The target is a DUF192 domain-containing protein from the Terrabacteria group.

Target sequence: MARPRAVHERTGKVLAEELEVPRTIFGRGIGLMFRRELEPGRGMWINPCEGGSITMVFMRFAIDAVFLDRNERVKKVYTRLPPWWGVVWFVWGAQSVLELPAGSTADMDLQAGDQIRIA

Starting binder sequence: DQEKAFEKALKKAAKKAKNSDSPEDIISEFLNVAKAGGNPMTEEQFKQLLSDKEKKKAFIDFLQDEAEEIKEKGGNLDIAIFFEKLLAIVLANN

This is the structural model for those sequences.
């Protein structure tokens, strides 16, 4: 079973080698909660991302969050959202979000409008 | 202030858990904490969590590790008790 990769089109750099893609409302609601860690190269693609918002409640580690529009173009990037109390309120125009290990977006030069290839 | 609201909900859950061993009370307070944290969970979703093998294991590990960390770092022991009582409920549920 192949999980999709996420690649930053403009630079060719890989954001994630294997993305979990939860298929149910329950799976998306739980997300990465309770997990001890998220290995480098792994991540989760929450699609749809309800209300363009995320919370870090019950999260044990920090993440980088890349919000994407309907065409998987970057809307906004949040780095190192802290466990438990990190919150993102309403990202206008966001359809989905990539949740990645903290540091995954470092050196990527992600800019709004950049295309992310998820396949 | 979301951080203060979440901390307040967790302390409230701990106080309730100190005065009650009722599984219904402990689960209800956990759901209240989830709601205060911005990710509300229904009782049905809590049952789904306990029925999903991988997520249940992660939840058990989380409760164990958080309670132990609080004790090791000299944190609020009532919160550790809350997590331990919730853990006992989860382990008894099969």

Every structure and outcome here is a computer prediction, not a laboratory measurement.

Step 1. What happens when the binder changes from V to W at position 33, in helix 2?

Prediction: The variant is expected to bind worse. V33 rests against target F58, and tryptophan keeps that contact while also reaching target W84. Elsewhere, binder N39 gains target M33 but loses its hydrogen bond to the target G29 backbone, and binder Q45 and E66 leave target F26 and W84, respectively. The bulky ring probably shifts the fit. Valine stays.

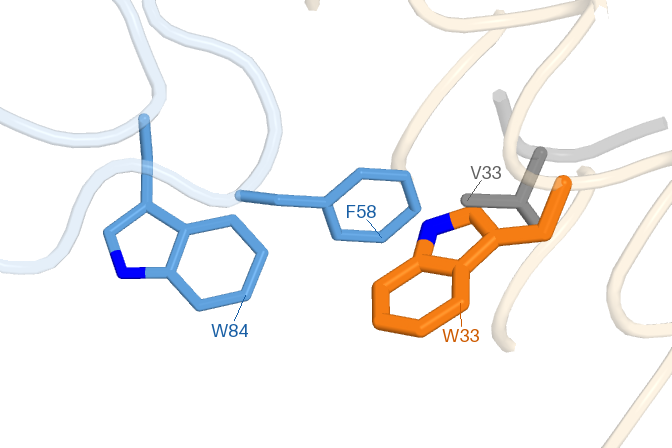
V to W at position 33, with the old side chain in gray, the new one in orange, and target F58 and W84 in blue. Each close-up shows one of several predicted models, with close polar atoms joined by dashes; a bond that most other predictions lack is treated as absent in the text.

Step 2. How does the binder respond to F to R at position 6 together with D to E at position 61?

Prediction: Expected affinity falls sharply, and the pair is dropped. F6, in helix 1, lies against target V57 and W84, while D61, in helix 4, only grazes target R36 and R60. The variant has no reliable modelled placement. A charge on a hydrophobic patch is a plausible cause, although neither substitution is tested alone.

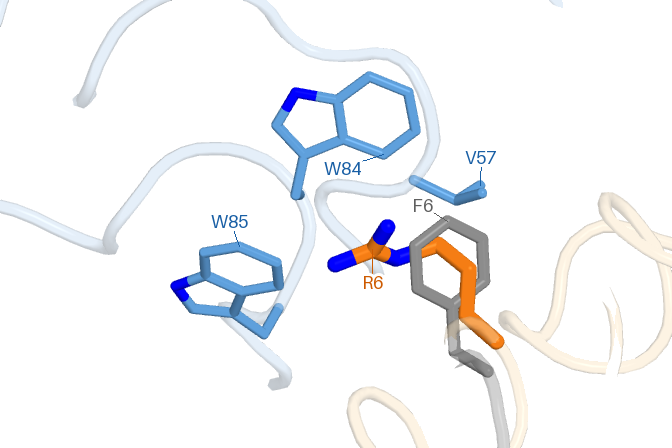
F to R at position 6, overlaid on the parent's pose, with target V57, W84 and W85.

Step 3. What follows from K to Y at position 55 and F to A at position 62, both in helix 4?

Prediction: This design is predicted to bind far worse and is discarded. In the parent sequence, K55 touches target F26 and I30, and F62 sits among target F34, F58, R60 and W84. How the variant would dock is uncertain. Alanine would leave much of the ring's space empty, but the tyrosine may also contribute.

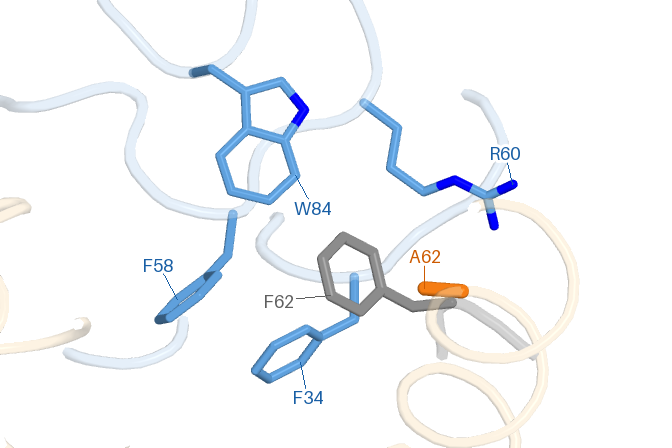
F to A at position 62, overlaid on the parent's pose, with target F34, F58, R60 and W84.

Step 4. What is the effect of L to M at position 49 with F to L at position 59?

Prediction: The pair is expected to reduce affinity greatly and is not kept. L49 in helix 3 and F59 in helix 4 both meet target F34, and L49 also meets target F26. Both replacements are hydrophobic, yet no dependable complex emerges, which suggests that side-chain shape matters around these target rings.

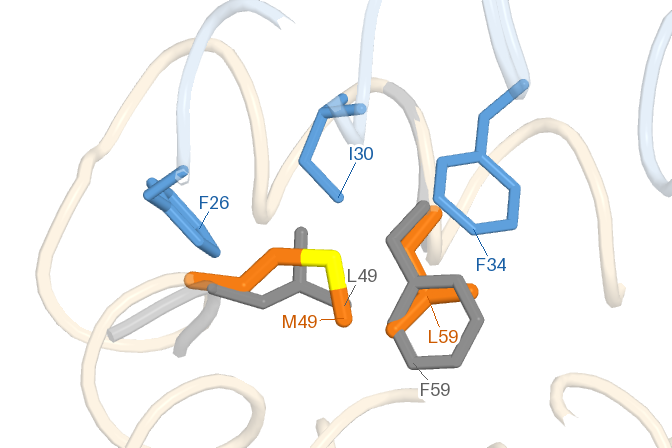
L to M at position 49 and F to L at position 59, with target F26, I30 and F34.

Step 5. How does Q to S at position 2, combined with D to E at position 65, compare with the parent sequence?

Prediction: Modelled binding is about the same. Serine in helix 1 touches target W89, as glutamine does. Glutamate in helix 4 preserves the salt bridges to target R36 and R60, and binder E66 adds one to R60. Either acid seems able to reach these arginines. The parent sequence is retained.

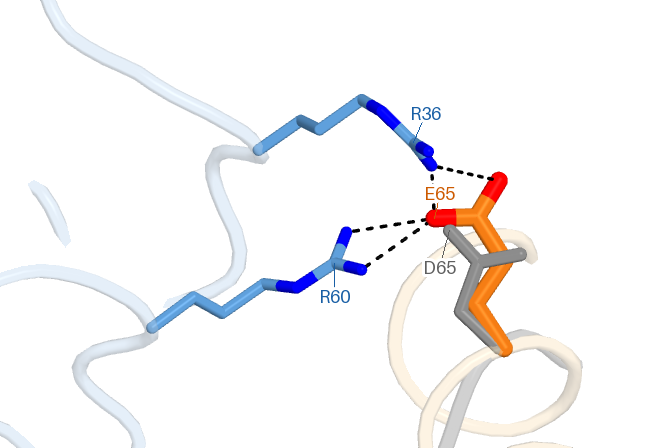
D to E at position 65, with target R36 and R60.

Step 6. What do E to K at position 3 and E to A at position 43 do together?

Prediction: The variant is predicted to bind better. Lysine in helix 1 keeps glutamate's contact with target W85, position 43 in helix 3 has no steady partner before or after, and binder F30 gains target F34. Lysine may suit the electron-rich tryptophan ring, or shedding negative charge may help near the target's arginines, but the contributions cannot be separated. Both substitutions enter the parent sequence.

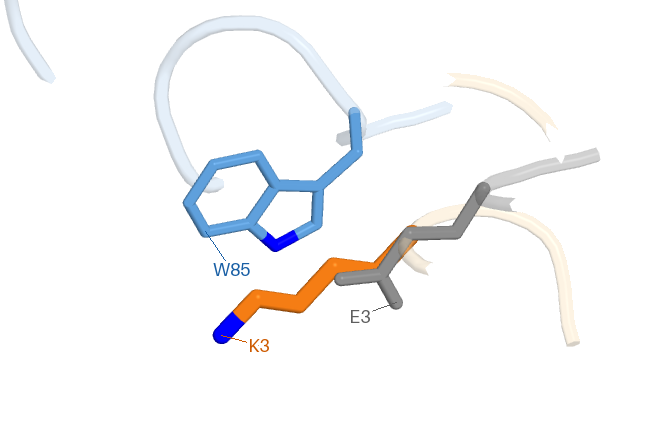
E to K at position 3, with target W85.

Step 7. What happens with N to F at position 39, in the loop after helix 2?

Prediction: Affinity is expected to decrease. N39 hydrogen bonds to the backbone of target G29 and touches target V57. Phenylalanine instead lies against target G29, I30 and M33, and binder F30 loses target F34. The ring cannot make the hydrogen bond, and its new packing apparently does not compensate. Asparagine stays.

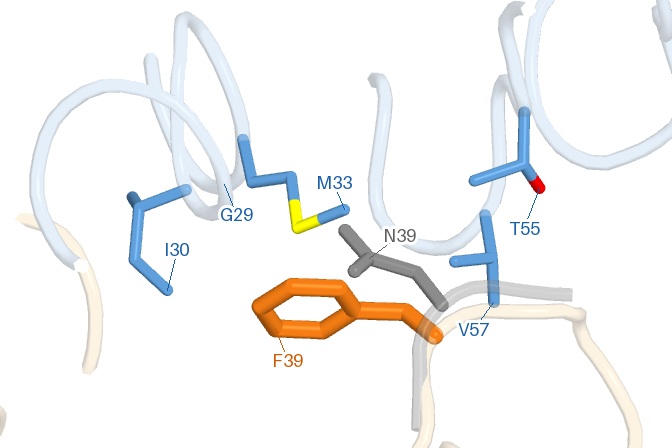
N to F at position 39, with target G29, I30, M33, T55 and V57.

Step 8. What about N to Y at position 39, paired with E to D at position 66?

Prediction: Much worse binding is predicted, so neither is kept. Tyrosine contacts target G29 and M33 without the backbone hydrogen bond, and binder F30 again loses target F34. In helix 4, the shorter D66 gives up the salt bridge to target R60 and only brushes target W84. Losing polar anchors at both sites may explain the size of the drop.

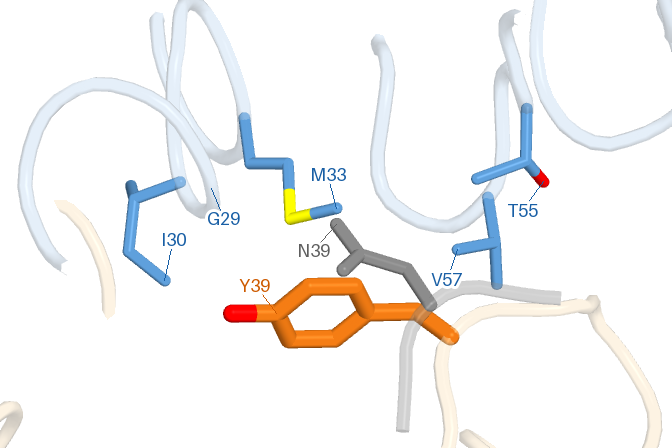
N to Y at position 39, with target G29, I30, M33, T55 and V57.

Step 9. How does the design fare with A to I at position 34 and F to L at position 62?

Prediction: It is expected to bind far worse and is set aside. Binder A34, in helix 2, sits against target F58, part of the aromatic cluster that binder F62 also contacts. The variant cannot be placed with confidence. Isoleucine might crowd that cluster, leucine might fill it poorly, or both.

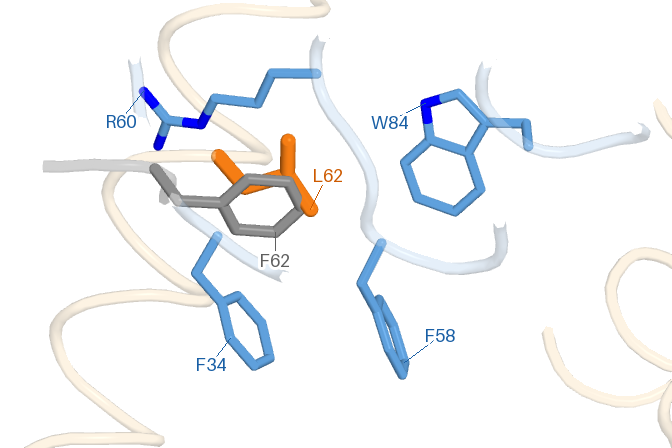
F to L at position 62, with target F34, F58, R60 and W84.

Step 10. What results from G to M at position 38 and D to Y at position 61?

Prediction: Expected affinity is essentially unchanged. Loop residue G38 hardly reaches target T55, whereas methionine rests on target W89. Tyrosine turns D61's glancing approach to the target arginines into packing against R36, and binder N39 gains target T55. The added contacts bring no clear benefit, for reasons they do not reveal, and the parent sequence stands.

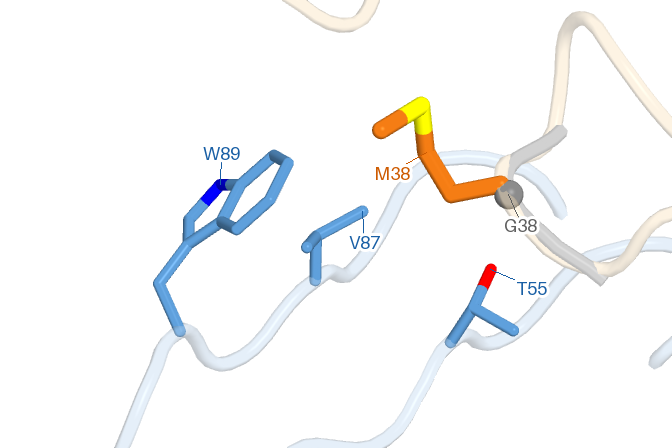
G to M at position 38, with target T55, V87 and W89.

Step 11. What happens when helix 4 takes F to D at position 62 and E to D at position 66?

Prediction: A large loss of affinity is expected, and the pair is rejected. No trustworthy bound arrangement is found. Aspartate at 62 would put a charge among target F34, F58 and W84, while shortening E66 may cost its contacts with target R60 and W84, as in step 8.

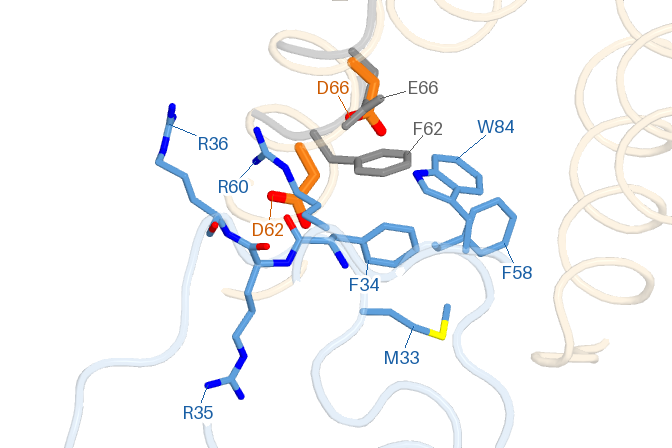
F to D at position 62 and E to D at position 66, overlaid on the parent's pose, with target residues including F34, F58, R60 and W84.

Step 12. What is the effect of F to I at position 6 with V to R at position 33?

Prediction: The design is predicted to bind much worse and is not carried forward. Its contacts are too uncertain to describe. Isoleucine lacks the flat ring that F6 offers target V57 and W84, and arginine brings length and charge to where V33 meets target F58. Either could disrupt the packing.

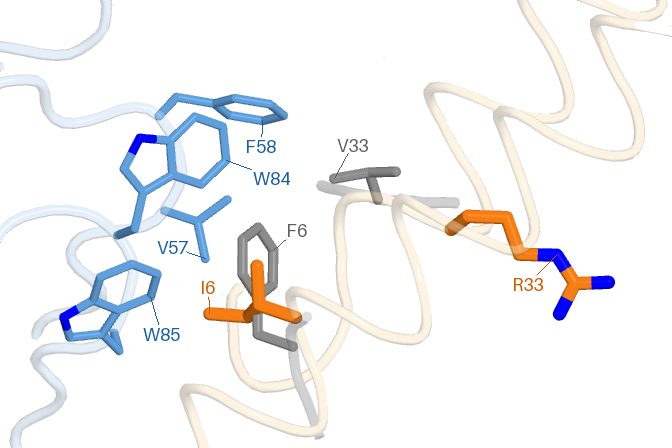
F to I at position 6 and V to R at position 33, with target V57, F58, W84 and W85.

Step 13. What does Q to Y at position 2 do?

Prediction: This substitution is expected to enhance affinity. In the current parent sequence, Q2 only skims target W85, V87 and W89, whereas tyrosine settles against each of them. Binder F6 and E7 also gain contact with target W85. The broad ring probably covers this hydrophobic loop better and helps seat helix 1. Y2 joins K3 and A43 in the parent sequence.

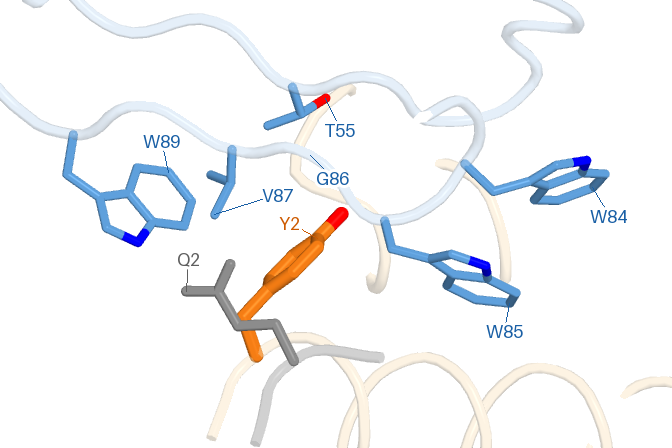
Q to Y at position 2, with target residues including W85, V87 and W89.

Step 14. How does the binder respond to F to Y at both position 6 and position 30?

Prediction: Computed binding is far worse, so both phenylalanines stay. Binder F6 now contacts target V57, W84 and W85, and binder F30, in helix 2, contacts target F58. The variant yields no convincing docked structure. Each substitution adds only a hydroxyl, so at least one site may lack the room or the hydrogen bond partner for it.

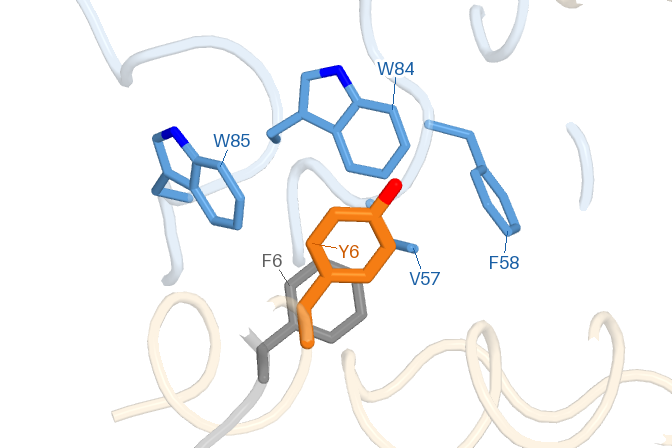
F to Y at position 6, overlaid on the parent's pose, with target V57, F58, W84 and W85.

Step 15. What follows from Q to M at position 48, in helix 3?

Prediction: The variant is predicted to bind about as well as the parent sequence. Both side chains lean on target F26, and no other contacts change. They are similarly long and flexible, and the extra hydrophobicity seems to add little. Glutamine is retained.

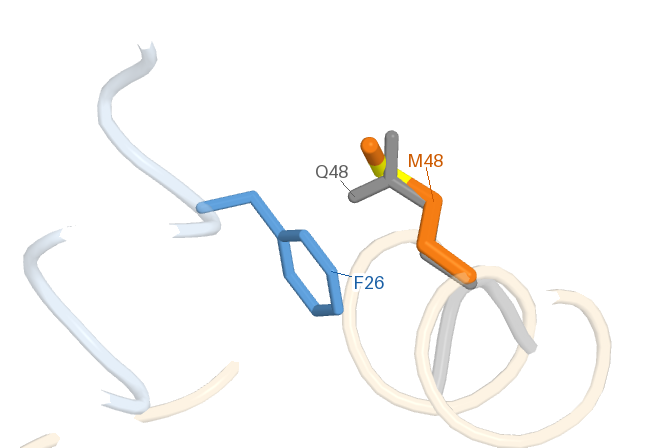
Q to M at position 48, with target F26.

Step 16. What follows from Q to W at position 48?

Prediction: Tryptophan is expected to reduce affinity. It reaches target G27 and I30 as well as F26. Binder E44 gains target F26, and binder Q45 hydrogen bonds to that residue's backbone and touches target I30. However, binder L49 loses target F26, and binder K55 loses target F26 and I30. The large ring appears to trade the existing packing for a less favorable arrangement, and Q48 stays.

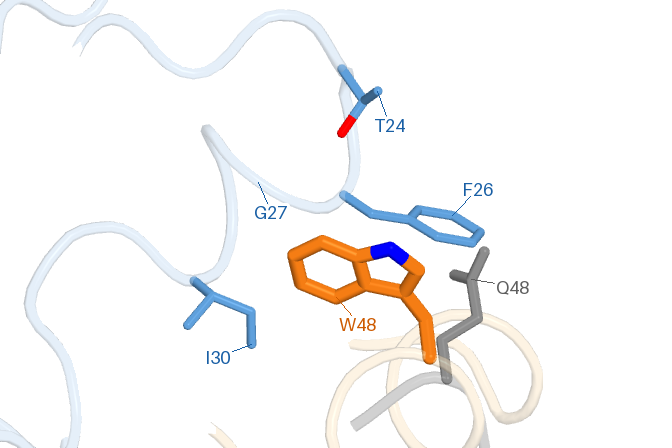
Q to W at position 48, with target T24, F26, G27 and I30.

Step 17. What happens with E to W at position 7, in helix 1?

Prediction: Little change in affinity is expected. Glutamate already touches target W85, and tryptophan does the same without finding another partner. A larger aromatic surface seems to offer no advantage here, so the parent sequence keeps E7.

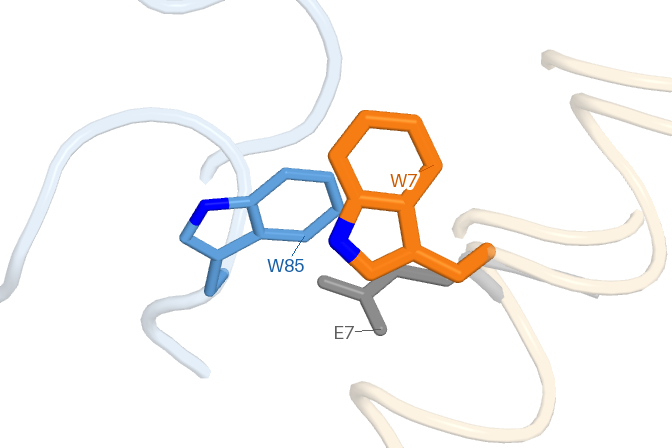
E to W at position 7, with target W85.

Step 18. What does F to M at position 62 do?

Prediction: The variant is predicted to bind far worse. Methionine still touches target F34, F58, R60 and W84, although binder F83, in helix 5, loses target W84. So modest a change in contacts hardly explains the drop. A flexible chain probably cannot reproduce the fit of a rigid ring among aromatic neighbors. This substitution isolates the importance of F62, which is kept.

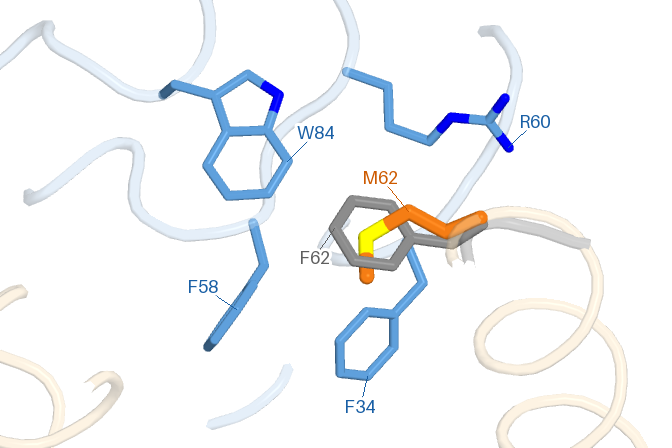
F to M at position 62, with target F34, F58, R60 and W84.

The best design overall comes from step 13 and is predicted to bind far better than the start, with a confidently modelled interface. It carries Q to Y at position 2, E to K at position 3 and E to A at position 43.

Final binder sequence: DYKKAFEKALKKAAKKAKNSDSPEDIISEFLNVAKAGGNPMTAEQFKQLLSDKEKKKAFIDFLQDEAEEIKEKGGNLDIAIFFEKLLAIVLANN

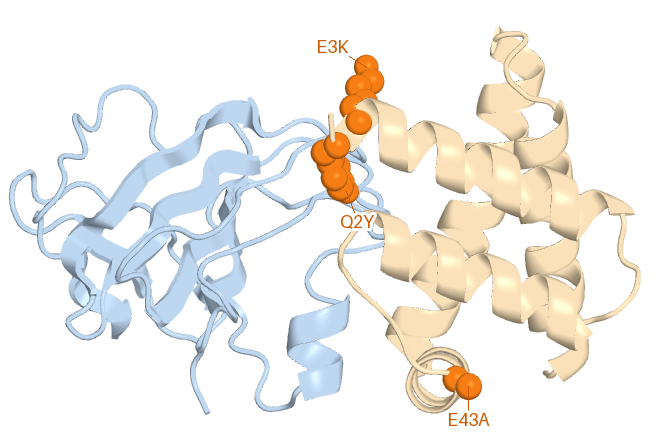
The whole final complex, with the target in pale blue, the binder in pale orange, and side chains that differ from the start as orange spheres.

Against this target, the predictions favor a binder that fits closely around its aromatic side chains. The clearest preference is phenylalanine at binder position 62, among target F34, F58, R60 and W84. Binder F6, F30, A34, L49 and F59 supply the surrounding hydrophobic packing and appear worth preserving, though each is changed only as part of a pair. At binder position 33, compact valine is preferred beside target F58.

Along the target loop from W85 to W89, the predictions favor tyrosine at binder position 2. Lysine at position 3 is favored jointly with alanine at position 43, which has no steady target contact. The preferred polar anchors are asparagine at binder position 39, for the target G29 backbone, and either acid at position 65, for target R36 and R60.

The predictions discourage tryptophan at binder positions 33 and 48, aromatic rings at 39, and charges or hydroxyls in the central hydrophobic patch. Extra contacts alone do not ensure better predicted binding, especially when they displace an existing hydrogen bond or established packing.